The target, the phosphate-specific transport system accessory protein PhoU from an Actinomycetes bacterium: MRSVFQDELDNVSQSLVDLTAMVATSMQNATTSILTSDLKLAEEVIASDEKIDEIQHDSDSRVIDIIARQQPVASDLRALVTALRIGSDLERMGDLAHHVAKIARLRHPNAAIPAELVEIVHAMGDAAVRITQKTGVVIATRDTEMALEVERDDDEMDALHRKLISALIEPTWKYGIETAIDLTLLGRYYERYADHAVSVSRRVYFLVTGKFAS

The starting binder, a 124-residue nanobody: QVQLQESGGGLVQAGGSLKLSCTASGLKLALFLMGWFRQIARKKREFVASIVGVEGRTNYLDSVKGRFIISRDDAKNTLYLQMNSLKPEDTAVYYCAAGYNLFYTPDPEKYDYWGQGTQVTVSS

A model of the two together, with the target as the first chain:
Amino acid sequence: MRSVFQDELDNVSQSLVDLTAMVATSMQNATTSILTSDLKLAEEVIASDEKIDEIQHDSDSRVIDIIARQQPVASDLRALVTALRIGSDLERMGDLAHHVAKIARLRHPNAAIPAELVEIVHAMGDAAVRITQKTGVVIATRDTEMALEVERDDDEMDALHRKLISALIEPTWKYGIETAIDLTLLGRYYERYADHAVSVSRRVYFLVTGKFAS
Amino acid sequence: QVQLQESGGGLVQAGGSLKLSCTASGLKLALFLMGWFRQIARKKREFVASIVGVEGRTNYLDSVKGRFIISRDDAKNTLYLQMNSLKPEDTAVYYCAAGYNLFYTPDPEKYDYWGQGTQVTVSS
Repeated sequence: MRSVFQDELDNVSQSLVDLTAMVATSMQNATTSILTSDLKLAEEVIASDEKIDEIQHDSDSRVIDIIARQQPVASDLRALVTALRIGSDLERMGDLAHHVAKIARLRHPNAAIPAELVEIVHAMGDAAVRITQKTGVVIATRDTEMALEVERDDDEMDALHRKLISALIEPTWKYGIETAIDLTLLGRYYERYADHAVSVSRRVYFLVTGKFAS
Repeated sequence: QVQLQESGGGLVQAGGSLKLSCTASGLKLALFLMGWFRQIARKKREFVASIVGVEGRTNYLDSVKGRFIISRDDAKNTLYLQMNSLKPEDTAVYYCAAGYNLFYTPDPEKYDYWGQGTQVTVSS
């Protein structure tokens, strides 16, 4: 027979998985919107940020209520504190996807991404979505092997980010300062997005093993 | 480790129905593009149906649209394919697949995890 406390923990975990799925979808759609200059899709991503924030706030409130009512100690308290930090990281990831879509909206109907950089930005979006999906598996299953995969996916994002920045500083750059600023911000949004995913995975790894992944 | 396990195949008469199940471990279905594929001997795997996203967006092969229904139960982490009005040409090995893409794609190479398949045989 499951305790009321265990049922509440399971509900928190499921809420974080649902939030992760929403964040992954937001980044996928944000990336598509900027690569295809799709205003309607960009506006859908921007509008979804409010729902993500609401769900994250509700998850935090539930966790705090559990702590107040059940007064958990030791590993139970550590699990609940971890849930709060995961919620915060996921909300920031959603906010970063929102910022990608804002660049698409700002430049519409003009393309925000020069044709020669489309492959790099597409690869960054793919990496971001994949890292989010793996992060969701880590949250749901506490799979420490998957947590290490998230670390490796971040290396891919870092390499793509460096490649993007290298193109911006080439003497042959011909798309002007405004586009260079946009792409600099875009690169940081993807890189910070991946950093938050790594943060989630490292937290879960530590929760399970008592050791830092390094 | 990610594992996908199909069940529910078998022999059925034309016009009949079957429901396939795919139970997943090591992943959550709502996070992935989920699909059903089928394979007739000596042919490439053919897309049948997919479901993706929290909202459960679905896509179907034209020849099965209206007859087959893909669904998933997120609480049981199980994918389903309800197959109605079965025809002899639906005879195949049916596979469950999961992919990291969050876009519909009929391309089997875009799916990262596969089950071992379940045989569906439709007699005339």

The site lay on PhoU's helices, in one stretch from Val17 to Gln28 and another from Val129 to Ala140. It mixed small nonpolar residues, such as Ala21, Ala24, Gly136 and Val137, with the long polar side chains of Arg130, Gln133 and Lys134. The nanobody met it with Lys28, Leu31 and Phe32 from CDR1, Val54 from CDR2, and Tyr100, Leu102 and Phe103 from CDR3. Numbering runs sequentially along each chain and follows no antibody scheme.

Every structure here was modelled, and every verdict on binding came from a prediction rather than a measurement. Each mutant was built on the best design so far, the incumbent, and compared with it.

## Mutant 1: F32T+V54Y+N101L

The binder's Phe32 rested on PhoU's Val137 and its Val54 on PhoU's Ala21, while Asn101 grazed the target's Gln133. With all three replaced, predicted affinity was far lower, and no reliable binding pose emerged. Threonine may have covered the valine poorly, but any of the mutations could have been responsible.

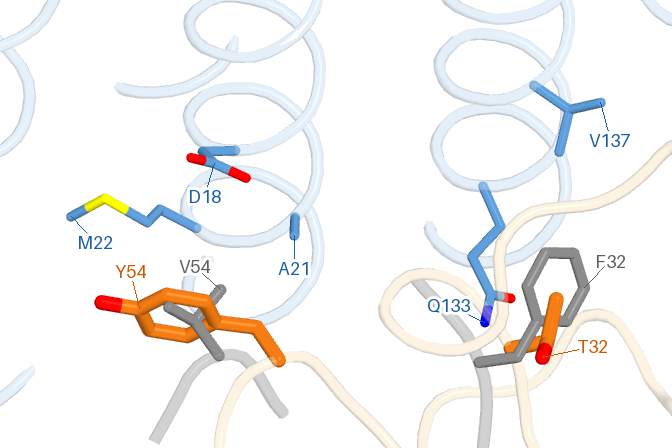
V54Y and F32T near PhoU's Ala21, Gln133 and Val137, with old side chains in gray, new ones in orange and target residues in blue. The close-ups each come from a single predicted structure, whose polar contacts are dashed; some don't hold up in repeat predictions, and the text doesn't count them.

## Mutant 2: L27R+L31V+F32K

All three mutations fell in CDR1. Leu31 sat among the target's Val17, Thr20, Ala21 and Gly136 and made a backbone hydrogen bond to Gln133. Phe32 and, faintly, Leu27 touched PhoU's Val137.

This mutant had much lower predicted affinity and could not be placed with confidence. Two new positive charges beside a hydrophobic valine were plausibly costly, as was shortening the leucine.

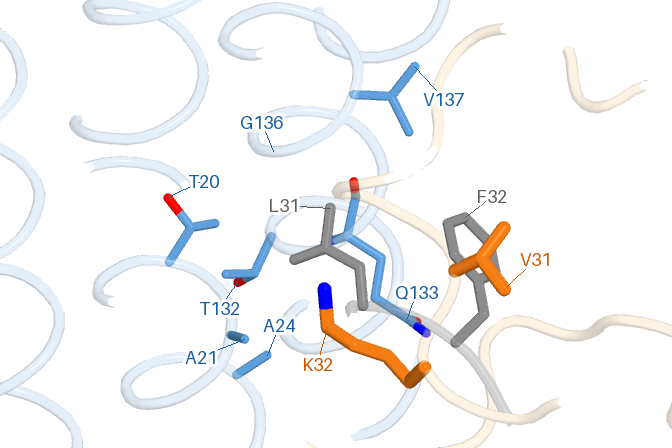
L31V and F32K, overlaid on the incumbent's pose, with PhoU's Thr20, Ala21, Gly136 and Val137.

## Mutant 3: Y100L

Tyr100 in CDR3 lay against PhoU's Arg130, Gln133 and Lys134, with a backbone hydrogen bond to Gln133. Leucine here sent predicted affinity far lower and left the pose uncertain. Long polar side chains have hydrocarbon stems on which a flat ring can rest, and a shorter, branched leucine probably could not span them as tyrosine did.

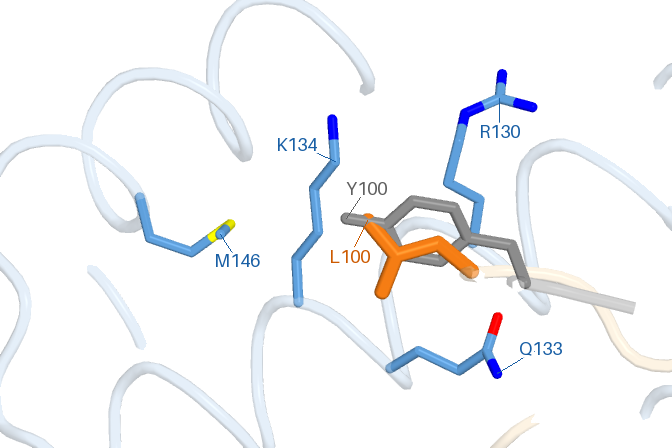
Y100L beside the target's Arg130, Gln133 and Lys134.

## Mutant 4: L102F

The binder's Leu102 nestled between PhoU's Ala24, Gln28, Val129 and Gln133, bridging both stretches of the site. Predicted affinity was far lower with phenylalanine, and there was no dependable complex to inspect. Both residues are hydrophobic, so the likely problem was shape, with a rigid ring too broad for the space.

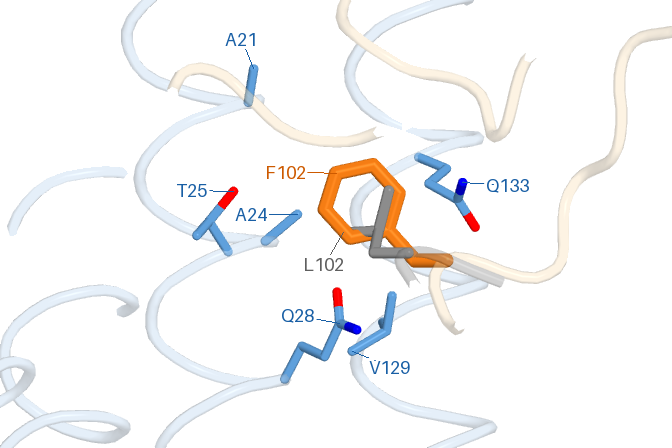
L102F among the target's Ala24, Gln28, Val129 and Gln133.

## Mutant 5: F32N+V54M+L102S

One contact changed in each loop: Phe32 on the target's Val137, Val54 on its Ala21, and Leu102 between its Ala24 and Val129. The result was much lower predicted affinity, without a trustworthy pose. Asparagine and serine presumably offered too little nonpolar surface, although their effects could not be separated from methionine's.

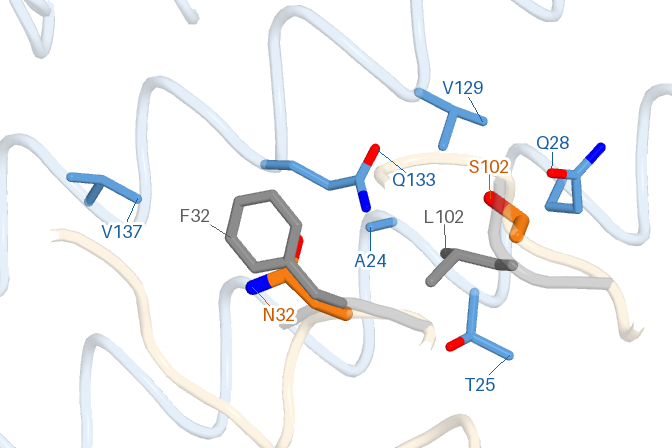
L102S and F32N, superimposed on the incumbent's pose, near PhoU's Ala24, Val129 and Val137.

## Mutant 6: K28A+Y100D+L102Q

Lys28 in CDR1 leaned on PhoU's Val17 and Ala140, while Tyr100 and Leu102 both pressed against the target's Gln133 and its neighbours. Predicted affinity came out far lower, and the binding mode was unresolved. Aspartate might seem a good partner for PhoU's Arg130 and Lys134, but any attraction apparently failed to offset the packing these mutations gave up.

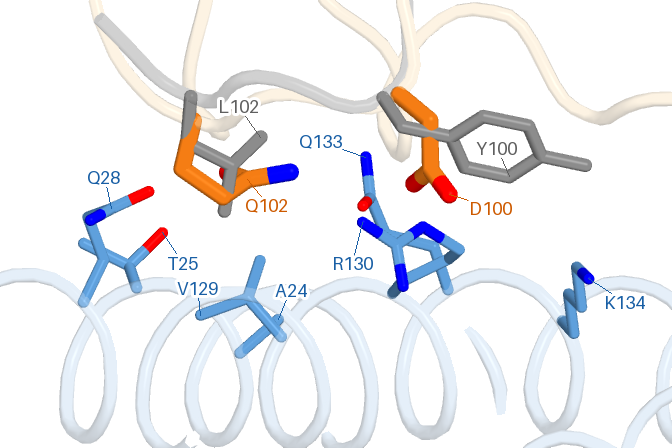
Y100D and L102Q, set onto the incumbent's pose, with PhoU's Gln28, Arg130, Gln133 and Lys134.

## Mutant 7: F103V

Phe103 in CDR3 had its ring against the target's Gln28. Trimming it to valine gave far higher predicted affinity, and this mutant replaced the starting design as the incumbent.

Val103 still met PhoU's Gln28, and the binder's Val54 gained packing and a backbone hydrogen bond with the target's Thr25. In exchange, Lys28 left PhoU's Ala140, Leu31 left its Val17, and Tyr100 lost its backbone bond to the target's Gln133. The smaller side chain may have let the loops settle more comfortably on the helices.

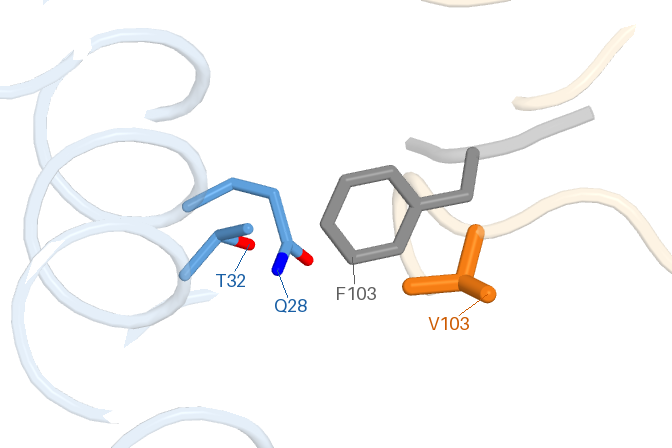
F103V next to PhoU's Gln28 and Thr32.

## Mutant 8: L31F+G56R+Y100F

The binder's Leu31 now contacted PhoU's Thr20, Ala21, Gln133 and Gly136. Tyr100 still lay along the target's Arg130, Gln133 and Lys134, and Gly56 in CDR2 had no regular partner. Together the mutations left predicted affinity much lower, with no convincing pose. Crowding at binder position 31 was one possible cause, alongside the added arginine and the missing tyrosine hydroxyl.

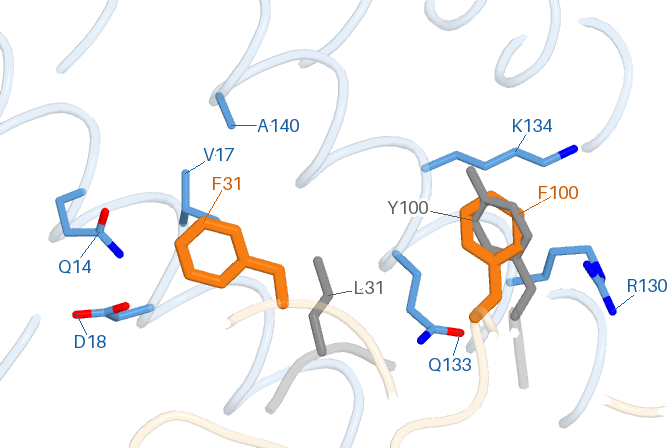
L31F and Y100F with the target's Val17, Arg130, Gln133 and Lys134.

## Mutant 9: E55L

Glu55 in CDR2 only brushed PhoU's Thr25 and Asn29. Swapping it for leucine lowered predicted affinity.

Leu55 found no lasting contact, and the nanobody shifted. The contacts given up with F103V returned, while the binder's Val54 lost its hold on the target's Thr25. That reversal suggested the glutamate helped maintain the incumbent's orientation despite touching so little.

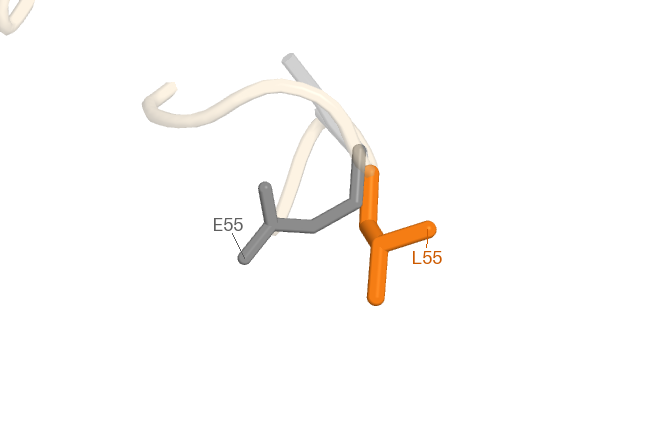
E55L, with the old binder laid onto the new pose and no target residue close enough to draw.

## Mutant 10: G26M+V54W+N101R

The binder's Gly26 skimmed PhoU's Val137 and Thr141, Val54 met the target's Ala21, Met22 and Thr25, and Asn101 made a backbone hydrogen bond to its Gln133. Predicted affinity was about the same, so the incumbent stayed.

Met26 settled on PhoU's Thr141, Trp54 reached its Asp18, and Arg101 kept the backbone bond. The binder's Arg57 also formed a salt bridge with the target's Glu44. The contacts did not explain why these additions brought no benefit.

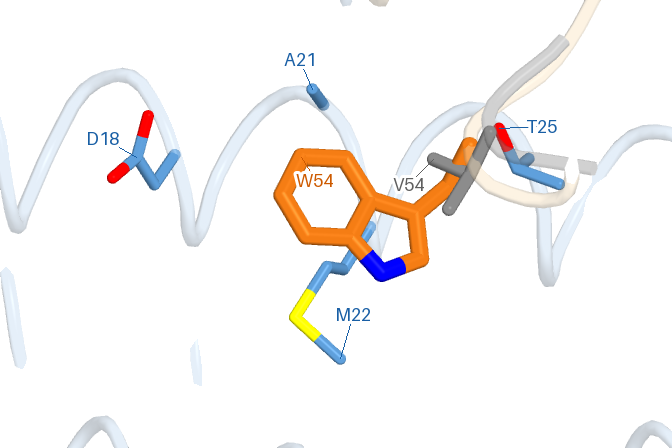
V54W against PhoU's Asp18, Ala21, Met22 and Thr25.

## Mutant 11: K28R+L31F+V103I

In the incumbent, Lys28 touched PhoU's Val17 and formed a salt bridge with its Asp18. Leu31 sat by the target's Thr20 and Gly136, and Val103 by its Gln28. Enlarging all three made predicted affinity far lower, and no pose could be trusted. The mutant shared L31F with mutant 8, which cast suspicion on that mutation without isolating it.

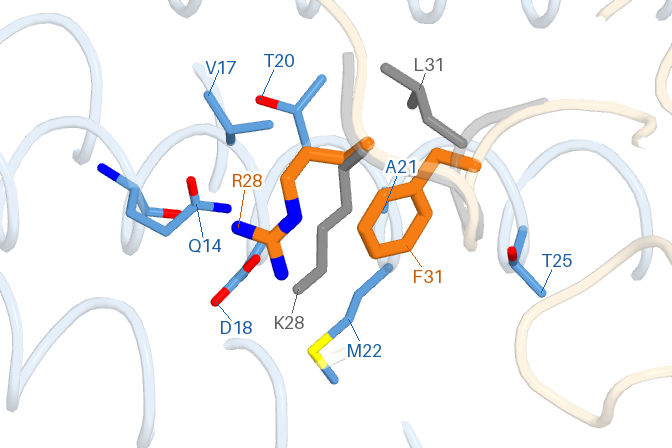
L31F and K28R, overlaid on the incumbent's pose, near PhoU's Val17, Asp18, Thr20 and Ala21.

## Mutant 12: A30S+V54F+R57N

The binder's Ala30 and Arg57 made glancing contact with PhoU's Ala21 and Asn29, respectively, while Val54 covered the target's Ala21, Met22 and Thr25. Predicted affinity was higher, and all three mutations passed into the new incumbent.

Phe54 lay across PhoU's Asp18, Ala21 and Met22 and kept the backbone bond to Thr25. Ser30 remained marginal, and Asn57 had no consistent partner. Lys28 regained the target's Ala140, and Tyr100 its backbone bond to PhoU's Gln133. Subtle reseating may have helped, but no single mutation could be credited.

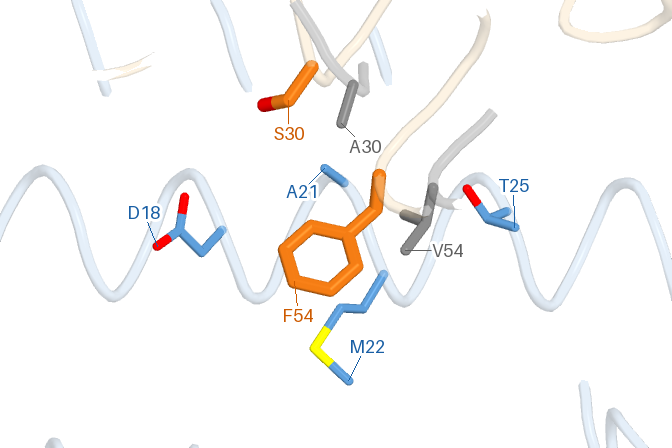
V54F and A30S beside the target's Asp18, Ala21, Met22 and Thr25.

## Mutant 13: V103T

The binder's Val103 rested against PhoU's Gln28. Threonine, which exchanges one methyl for a hydroxyl, left predicted affinity essentially unchanged and was not carried forward. It touched the glutamine only lightly, suggesting that compact size mattered more here than close hydrophobic contact.

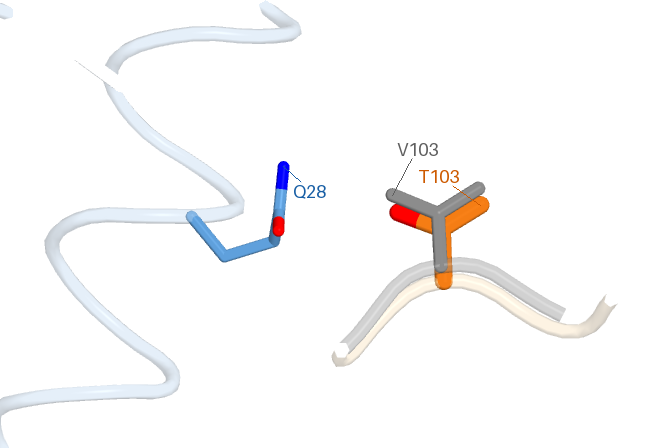
V103T beside PhoU's Gln28.

## Mutant 14: K28V+F54V+N101G

The incumbent's Lys28 hydrogen-bonded to PhoU's Gln14 and lay on its Val17 and Ala140. Phe54 covered the patch around the target's Ala21, and Asn101 just reached its Gln28 and Gln133. This combination had higher predicted affinity and became the incumbent.

Val28 kept only PhoU's Val17, and Val54 only its Ala21. In CDR3, Gly101 made a backbone hydrogen bond to the target's Gln133 as Tyr100 lost its own, and Leu102 gained one to the target's Gln28. Glycine's flexibility may have eased the loop into place, though it was never tested alone.

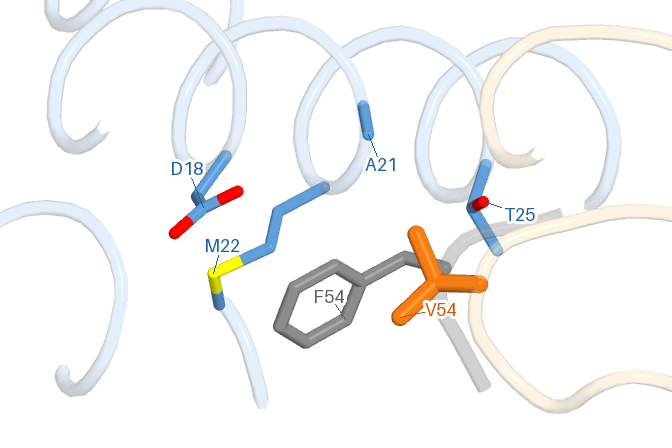
F54V facing the target's Asp18, Ala21, Met22 and Thr25.

## Mutant 15: G26N+V28I+F32W

In CDR1, Gly26 lay at the fringe of PhoU's Val137 and Thr141, Val28 touched its Val17, and Phe32 covered its Val137. Predicted affinity ended up much lower.

Asn26 hydrogen-bonded to the target's Asp143, and Ile28 spread over its Val17, Val137 and Ala140. Trp32 met PhoU's Gln133 instead of Val137. The larger ring may have intruded on a glutamine that other binder residues relied on, though the cause was not isolated.

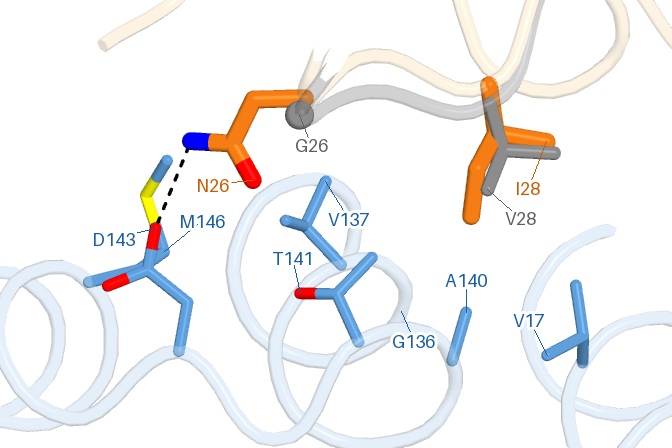
V28I and G26N with PhoU's Val17, Val137, Ala140 and Asp143.

## Mutant 16: L31Y+Y100D+Y113F

The binder's Leu31 was tucked against PhoU's Thr20, Ala21 and Gly136, Tyr100 spanned the target's Arg130, Gln133 and Lys134, and Tyr113 grazed its Met146. Far lower predicted affinity followed, with no well-defined pose. Adding bulk at position 31 and removing the ring at 100 probably mattered more than the peripheral Y113F.

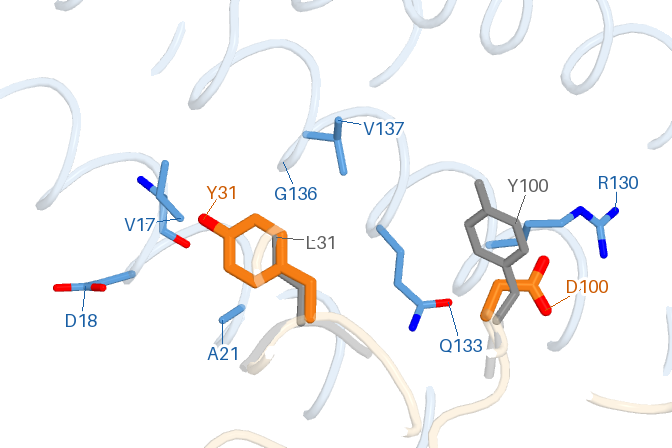
L31Y and Y100D, superimposed on the incumbent's pose, near PhoU's Ala21, Arg130, Gln133 and Gly136.

## Mutant 17: L31F

Here the binder's Leu31, seated on PhoU's Thr20, Ala21 and Gly136, changed alone. Predicted affinity was far lower, and the incumbent held.

Phe31 kept those contacts and the backbone bond to the target's Gln133, and added its Val17. Over in CDR3, however, Leu102 lost its backbone bond to PhoU's Gln28. The ring may have propped the interface slightly apart, which would also fit mutants 8 and 11.

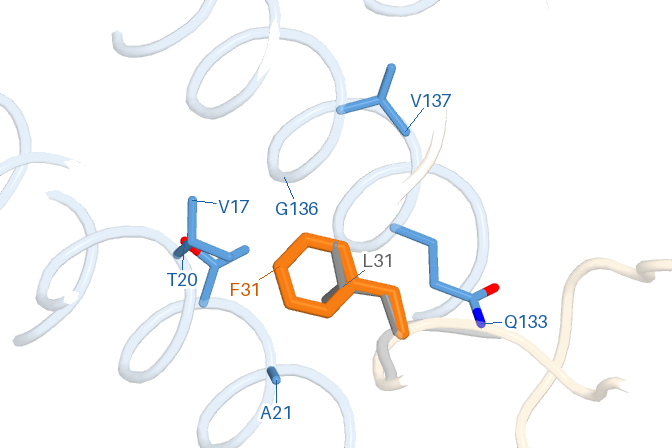
L31F among the target's Val17, Thr20, Ala21, Gln133 and Gly136.

## What PhoU wants from a binder

Mutant 14 was the best design overall, with far higher predicted affinity than the start. It carried K28V+A30S+R57N+N101G+F103V, with position 54 back at valine.

Its sequence: QVQLQESGGGLVQAGGSLKLSCTASGLVLSLFLMGWFRQIARKKREFVASIVGVEGNTNYLDSVKGRFIISRDDAKNTLYLQMNSLKPEDTAVYYCAAGYGLVYTPDPEKYDYWGQGTQVTVSS

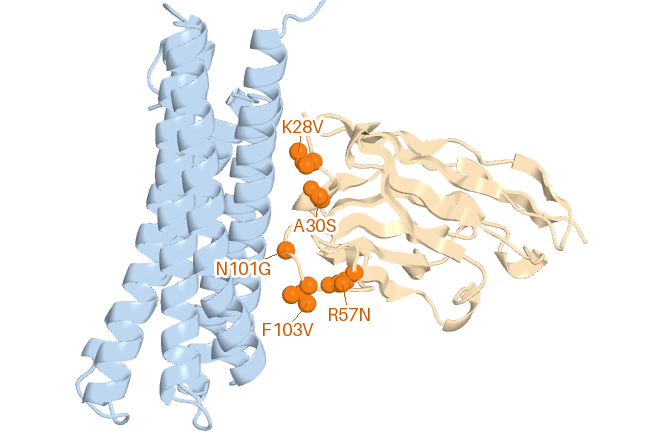
The final complex, with PhoU in pale blue, the nanobody in pale orange and side chains that differ from the start as orange spheres.

The predictions favored a binder anchored by Leu31 against PhoU's Thr20, Ala21 and Gly136, Leu102 between its Ala24, Gln28 and Val129, and Tyr100 across its Arg130, Gln133 and Lys134. Phe32 on the target's Val137 probably belonged with them, though it only ever changed alongside other residues. Backbone hydrogen bonds to PhoU's Gln133 and Gln28 completed this core.

Around it, the predictions favored a compact valine or threonine at binder position 103, accepted valine at 28 and glycine at 101, and tolerated either valine or an aromatic ring at 54 in some combinations. They disfavored phenylalanine in place of either core leucine, and leucine in place of Tyr100 or Glu55. Every combination that put a polar or charged residue into the core also fared poorly. Above all, they favored side chains sized to fit, since extra bulk and extra contacts were no guarantee of higher predicted affinity.